A surface rich in aromatic rings poses a chemical problem for a binder: the rings offer greasy faces to cover, but they sit among polar and charged groups that give up water reluctantly. Here that surface belongs to N-alpha-acetyltransferase 30 from Giardia.

The target sequence: MSVIEEHEGIVYRYYRDEADLRTVQNLFARELSEPYQIWTYRYFVEPWPTLTIFAESNEEIVGCCMANIETRSKSAKLDGVAKNPGVSHTDAASTYKRGYIGMISVIDAYKRRRIGQRLYMLVLKEMRNFGVTVISLETESDNIGALLFYESLGFRKMRLFSNYYMNGKNAYRMMKWLAPNID

The starting design, a 73-residue minibinder: GNLDIKIYNNDDDPDTVIMIVRISDENKKKFMDEVAEKFGLKPQSGNPGLVQVTATPEQAEKIKEIAERLESQ

Predicted complex (target, then binder):
Amino acid sequence: MSVIEEHEGIVYRYYRDEADLRTVQNLFARELSEPYQIWTYRYFVEPWPTLTIFAESNEEIVGCCMANIETRSKSAKLDGVAKNPGVSHTDAASTYKRGYIGMISVIDAYKRRRIGQRLYMLVLKEMRNFGVTVISLETESDNIGALLFYESLGFRKMRLFSNYYMNGKNAYRMMKWLAPNID
Amino acid sequence: GNLDIKIYNNDDDPDTVIMIVRISDENKKKFMDEVAEKFGLKPQSGNPGLVQVTATPEQAEKIKEIAERLESQ
Repeated sequence: MSVIEEHEGIVYRYYRDEADLRTVQNLFARELSEPYQIWTYRYFVEPWPTLTIFAESNEEIVGCCMANIETRSKSAKLDGVAKNPGVSHTDAASTYKRGYIGMISVIDAYKRRRIGQRLYMLVLKEMRNFGVTVISLETESDNIGALLFYESLGFRKMRLFSNYYMNGKNAYRMMKWLAPNID
Repeated sequence: GNLDIKIYNNDDDPDTVIMIVRISDENKKKFMDEVAEKFGLKPQSGNPGLVQVTATPEQAEKIKEIAERLESQ
């Protein structure tokens, strides 16, 4: 059963098959600065299928969060993530797991119902189960709505990249460190 | 660590493969520029920080070596 929960008439469920990817490709085509080809969606889903969660209303997808997990080294030179709690100094090549949110999108008609927040929280729960200790994403530096949304979830602007997108727009990398909150 | 490469068969053109490359921020532009210069290809980039390249299998092996060299520096 792919259903996770139902809340206020919205069904939240895991990715099921290729038809979902084609549907989300159309959903994102109207929201993204750079449309993605199907191969990008496959990249997120193939290794981490439980990190792709959809919101449905009346059996139609109205929102999606797609994410993956990266194993990263504890290099002081990368992304300002030099002081990561919980990584053992006894490892020859110290590593940690970083969650990466590639996409969160909700269609306009449904944006004022906290669906994006709930999608994030469901994906966060999955990421914690995989041992993720920090989450990152990029968003356009002038997209005030997205910035406010992620800041309300506890993300902070960490780095500005000039000309990050093919259309020349800048991006903020935003990050959130996950507290050790499980006994 | 940070490098991840997936290669898919291109159902529309059996002479090529699709490469999806996740590479560090500091090497992404160098990687795209080197691939474009050496092979005459047009790598694509987007919001998830991925590079997509359509290449022959022989080119793909060389492109993988470029990515590995850049990340080892």

Every structure and effect described here is computed by a predictive model, not measured. Each step mutates the running best, which is at first the starting design.

What do P48L and L50I do together? The binder's loop residue P48 rests against target Y36, F44 and Y100, while L50, in strand 4, lies on target Y43.

Result: Predicted binding is about the same, and neither mutation is kept. L48 trades target Y100 for M66 and G102 and makes a backbone hydrogen bond to Y36, while I50 adds target T40. Gains and losses may cancel.

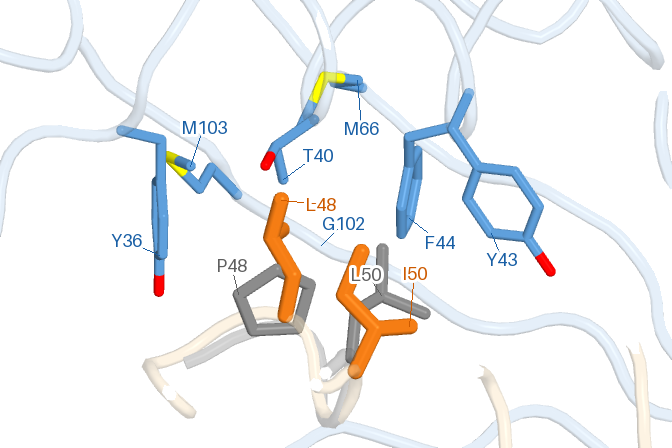
P48L and L50I near target Y36, Y43 and F44, with old side chains in gray, new ones in orange and target residues in blue. The close-ups each come from a single predicted structure, whose polar contacts are dashed; the description keeps to bonds found in a majority of the models.

How does D25H fare? In the binder's helix 1, D25 touches target F161 and forms a salt bridge with target R173.

Result: The mutation is expected to help, and it joins the running best. H25 gives up the salt bridge but meets target F161 and Y164 and hydrogen bonds to the S162 backbone. A ring plausibly suits these aromatic neighbors, and a new salt bridge from binder E26 to target R159 may contribute.

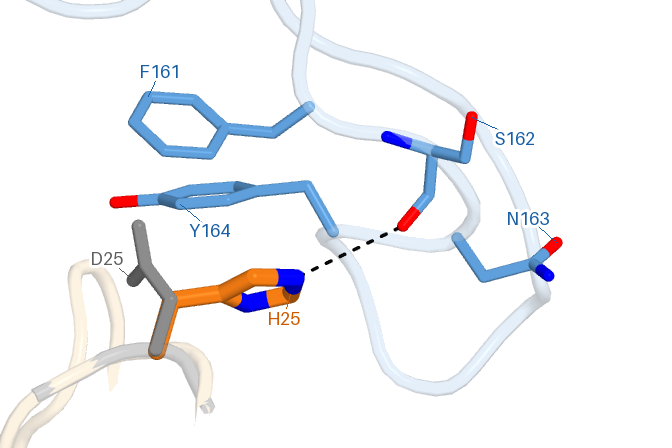
D25H near target F161, S162 and Y164, with the old binder laid onto the new pose.

What happens with N47D? This puts a negative charge on a binder loop residue that currently leans on target Y36.

Result: No real change is predicted, so N47 stays. The aspartate keeps that contact and hydrogen bonds to target Y36 and Y100, perhaps only repaying the cost of taking its charge out of water.

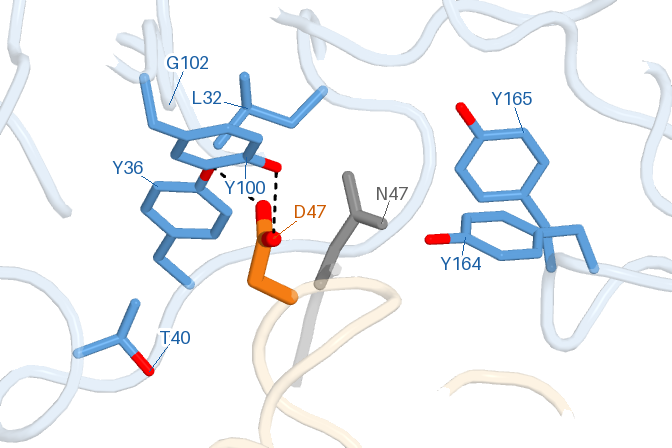
N47D near target Y36 and Y100.

What about P48V? In the running best, the binder's proline sits against target Y164.

Result: This variant is expected to be a stronger binder and is carried forward. V48 nestles among target Y36, F44, Y100 and G102, and binder N2 gains contact with target R72. A compact hydrophobic side chain seems to fit this aromatic hollow.

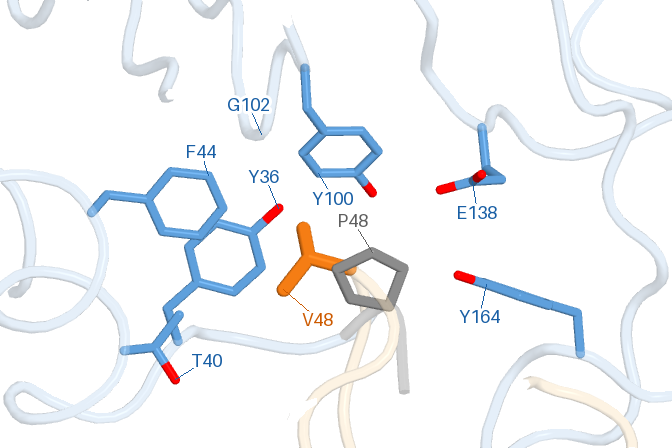
P48V among target Y36, F44, Y100, G102 and Y164.

How does N47V compare? Binder N47 now touches target Y36 and Y165 and makes a backbone hydrogen bond to target E34.

Result: The mutation is predicted to weaken binding and is dropped. V47 meets target Y36, T40, Y41 and F44, but the E34 bond and Y165 contact disappear, and binder N2 leaves target R72. Valine's branching next to the backbone may force the loop into a less favorable position.

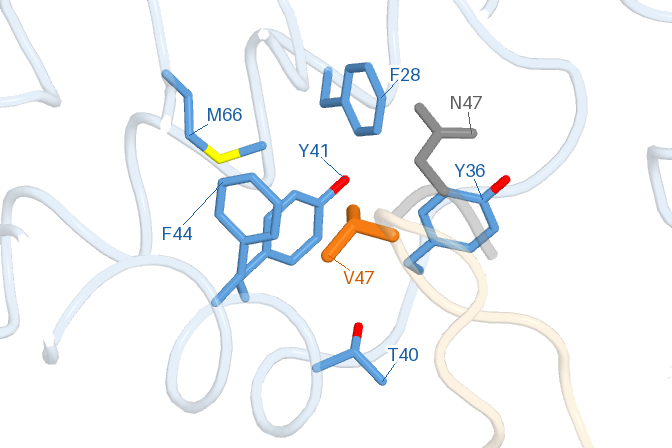
N47V near target Y36, T40, Y41 and F44, with the old binder laid onto the new pose.

What does G49F do? The binder's glycine, in strand 4, only grazes target Y164.

Result: It is expected to hurt, so G49 remains. F49 reaches target Y100, but binder V48 loses target Y36 while gaining Y164, and binder N47 and N2 lose target Y165 and R72. The ring appears to displace its neighbors.

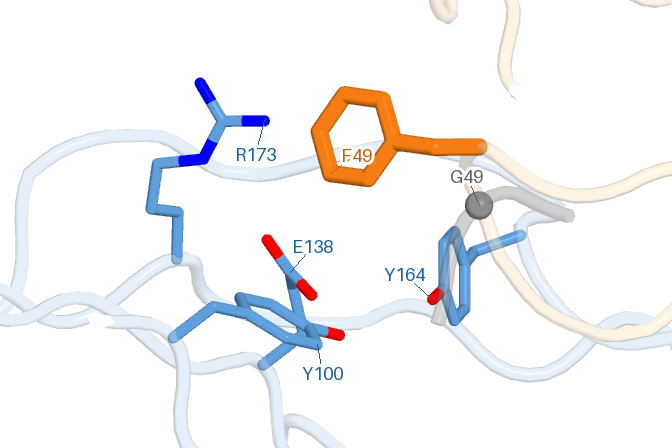
G49F near target Y100 and Y164.

And Q52F? Further along the binder's strand 4, Q52 lies against target Q37 and W39.

Result: A weaker binder is expected, and the mutation is set aside. F52 touches the same residues, while contacts elsewhere shuffle: binder Y8 gains target E46, and binder N47 loses target Y165. One possible reason is that a phenyl ring cannot hydrogen bond to Q37, as glutamine does in the starting design.

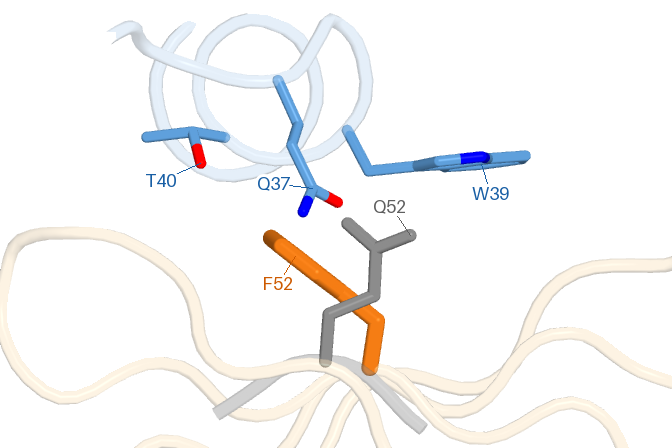
Q52F beside target Q37 and W39.

What follows from D4Y? In the binder's strand 1, D4 touches target Y43 and hydrogen bonds to it.

Result: This is predicted to weaken binding sharply, and D4 is retained. The new tyrosine still touches Y43, but the hydrogen bond is gone. A small carboxylate probably serves that target hydroxyl better than a bulky ring does.

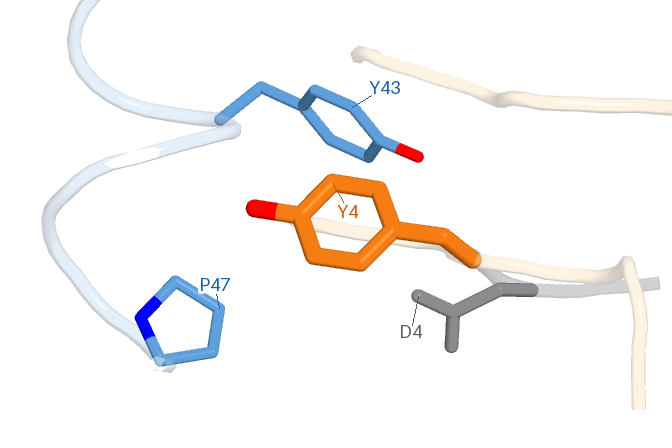
D4Y beside target Y43 and P47.

What does N47H bring? It replaces the binder asparagine that contacts target E34, Y36 and Y165.

Result: Expected binding holds roughly steady, and the running best stands. H47 meets target Y36, F44 and G102 and hydrogen bonds to Y100, while binder V48 loses target Y36 and F44. The histidine seems merely to take over its neighbor's place.

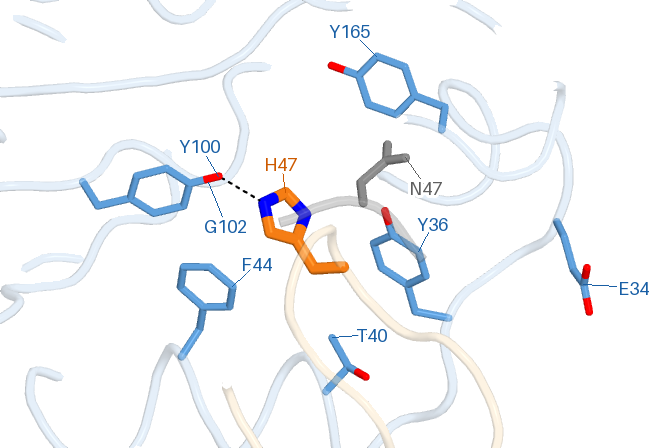
N47H near target Y36, F44, Y100 and G102.

How does N47D behave with V48 beside it? The starting point is again binder N47, with its backbone bond to target E34 and contacts with Y36 and Y165.

Result: It is expected neither to help nor to hurt, and is not kept. D47 holds both tyrosine contacts but sits near the like charge of target E34, apparently at little net cost.

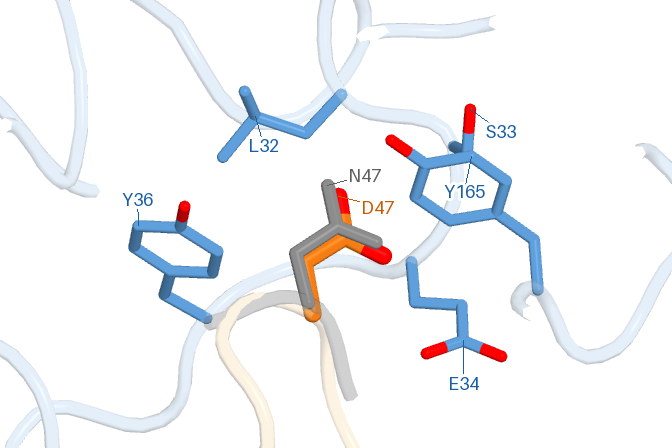
N47D near target E34, Y36 and Y165.

What does L50I do alone? The binder's leucine rests on target Y43.

Result: A much weaker binder is expected, so L50 stays. I50 still touches Y43, and the contacts do not explain the drop. The same mutation alongside P48L left the prediction about level, so its effect may depend on the surrounding residues.

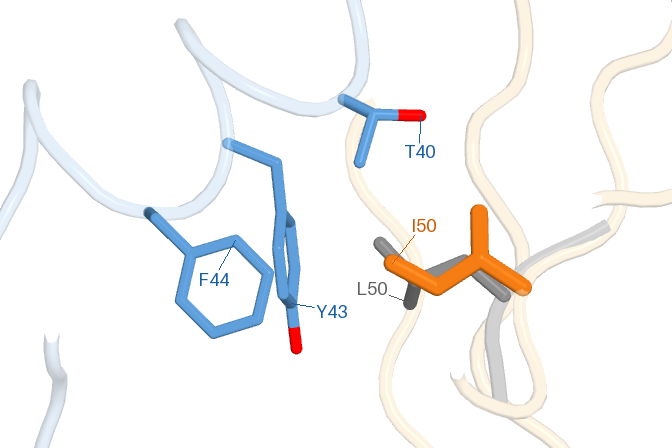
L50I near target T40, Y43 and F44.

What about I18M with R22K? Both lie in the binder's strand 2, where I18 touches target W39 and R22 forms a salt bridge with target E70.

Result: The pair is expected to hurt and is discarded. M18 stays on W39, while K22 leaves E70 for target Y43. The lost salt bridge is a plausible cause, though this step cannot separate the mutations.

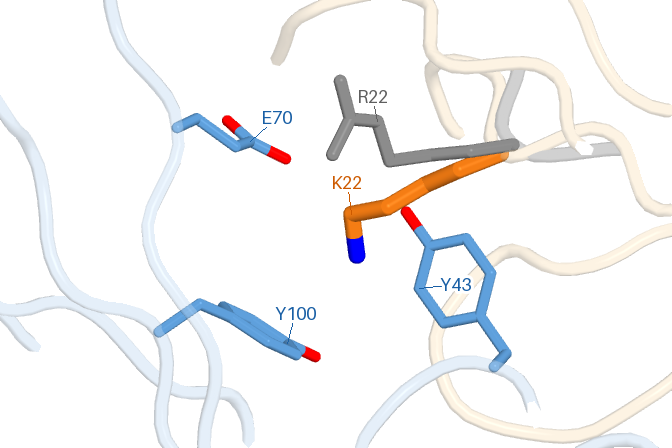
R22K near target Y43 and E70.

How do I20Y and N47H combine? Binder I20, in strand 2, spans target W39 and Y43, and binder N47 contacts target E34, Y36 and Y165.

Result: They are predicted to weaken binding greatly, and neither is kept. The binder cannot be placed reliably, so new contacts are unknown. Since N47H alone made little difference, suspicion falls on I20Y, which may be too large for the space by those rings.

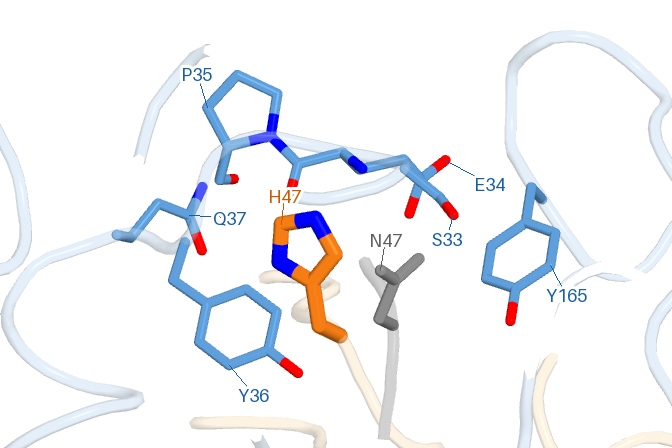
N47H near target E34, Y36 and Y165.

What is the effect of R22H? The binder's arginine lies along target E70 and pairs with its charge.

Result: It is expected to hurt badly, and R22 remains. H22 hydrogen bonds to E70 but forms no salt bridge, and binder N2 loses target R72. Lysine also lost this bridge, suggesting that arginine's reach matters along with its charge.

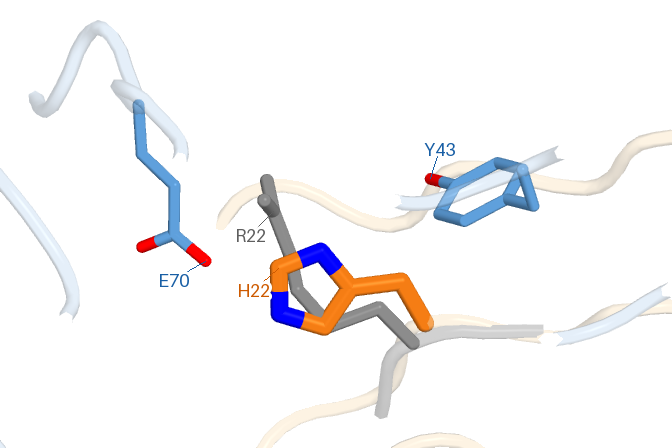
R22H near target Y43 and E70.

What do K28R and G46T do together? Binder K28, in helix 1, just brushes target Y164, and binder G46, in strand 3, hardly meets target E34.

Result: The pair is predicted to strengthen binding, and both enter the running best. R28 remains peripheral, while T46 settles against target Y36, which binder V48 leaves. Binder L50 gains target F44, and binder Q52 hydrogen bonds to target Q37. The contacts hint at threonine's role, but neither mutation is tested alone.

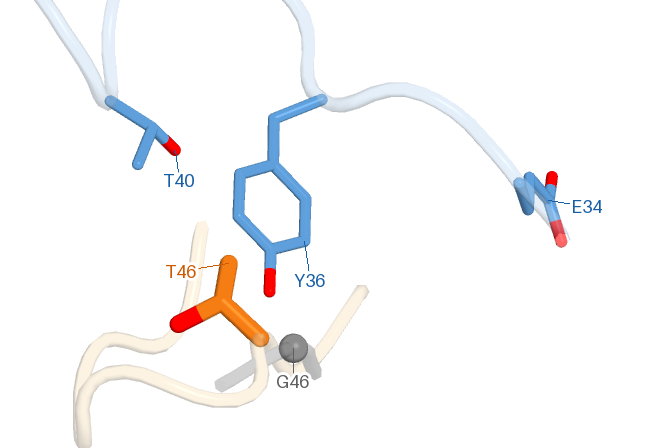
G46T near target E34, Y36 and T40.

How does S45P fare? This serine in the binder's strand 3 touches target M166.

Result: Predicted binding is essentially unchanged, so S45 stays. Proline keeps the M166 contact, and binder V48 regains target Y36. The serine hydroxyl seems to matter little.

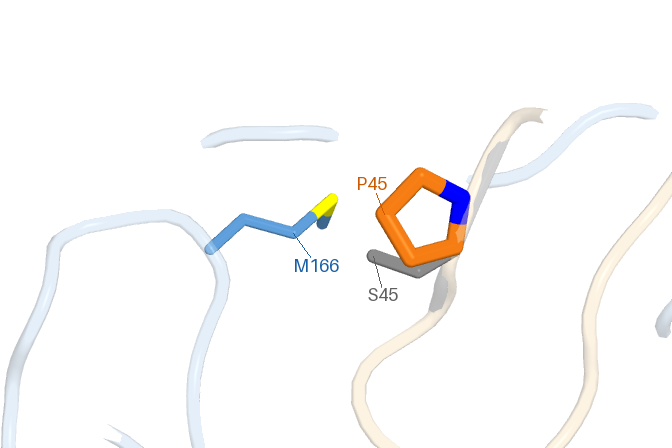
S45P beside target M166.

What happens with Y8P and V48N? In the binder's strand 1, Y8 lies against target W39 and R42, while binder V48 touches target F44 and G102.

Result: This variant is expected to be a far weaker binder and is dropped. No dependable binding arrangement emerges. Proline could disrupt the strand, and asparagine puts a polar group in a greasy hollow, so either or both could be responsible.

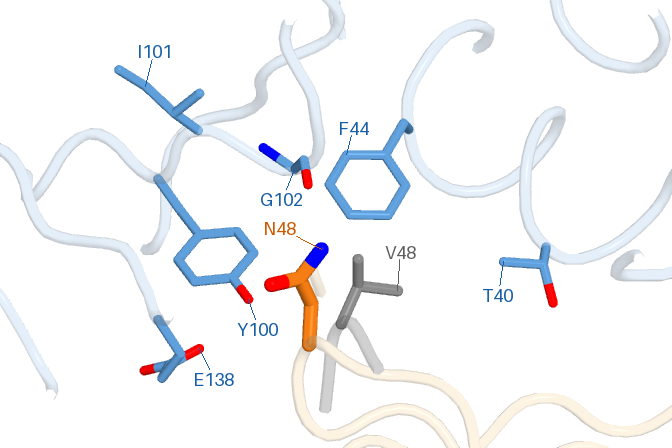
V48N near target F44, Y100 and G102, with the variant laid onto the earlier design's pose.

What does N47G do? Binder N47 now makes a backbone hydrogen bond to target Y36 and touches target Y165.

Result: The mutation is expected to help and is carried forward. G47 keeps the backbone bond and gives up Y165. Binder V48 regains target Y36, while binder S45 leaves target M166. With aspartate and histidine neutral here and valine unfavorable, backbone freedom seems more valuable than side-chain contacts.

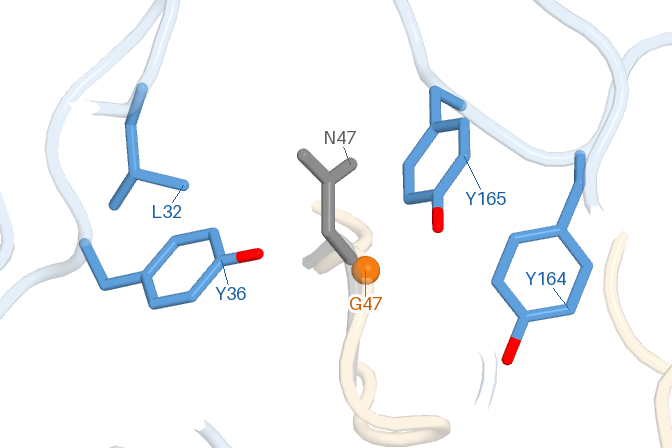
N47G near target Y36 and Y165.

The overall best design carries D25H, K28R, G46T, N47G and P48V. It is predicted to bind far more strongly than the starting design, with a confidently modelled interface.

Its sequence: GNLDIKIYNNDDDPDTVIMIVRISHENRKKFMDEVAEKFGLKPQSTGVGLVQVTATPEQAEKIKEIAERLESQ

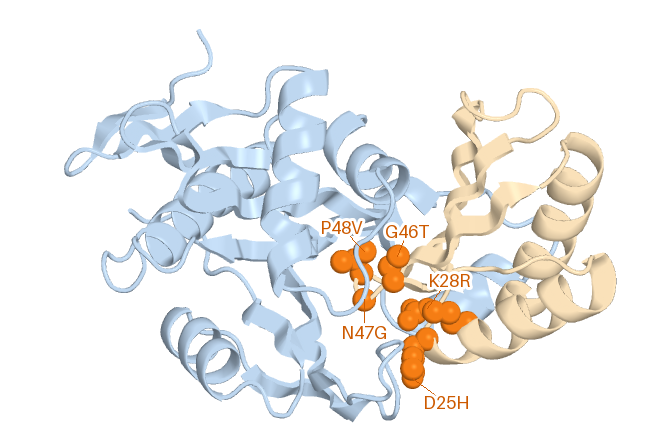
The whole final complex, with the target in pale blue, the binder in pale orange and side chains that differ from the start as orange spheres.

So what does this target want? The predictions favor covering target W39 and Y43 with the binder's Y8, I18, I20 and L50, and placing a compact hydrophobic residue, V48, against target Y36, F44 and G102. Beside it they favor glycine at binder position 47 and, with R28 also present, threonine at 46. Histidine at binder position 25 suits target F161 and Y164. The favored polar partners are binder D4 for target Y43, binder R22 for target E70 and binder Q52 for target Q37.

The predictions argue against large aromatic rings at binder positions 4, 49, 52 and probably 20, against valine at 47, and against replacing R22. Even isoleucine for L50 can be costly, as is the combination of Y8P and V48N. On this aromatic surface, they favor side chains that fit closely while leaving the polar pairings in place.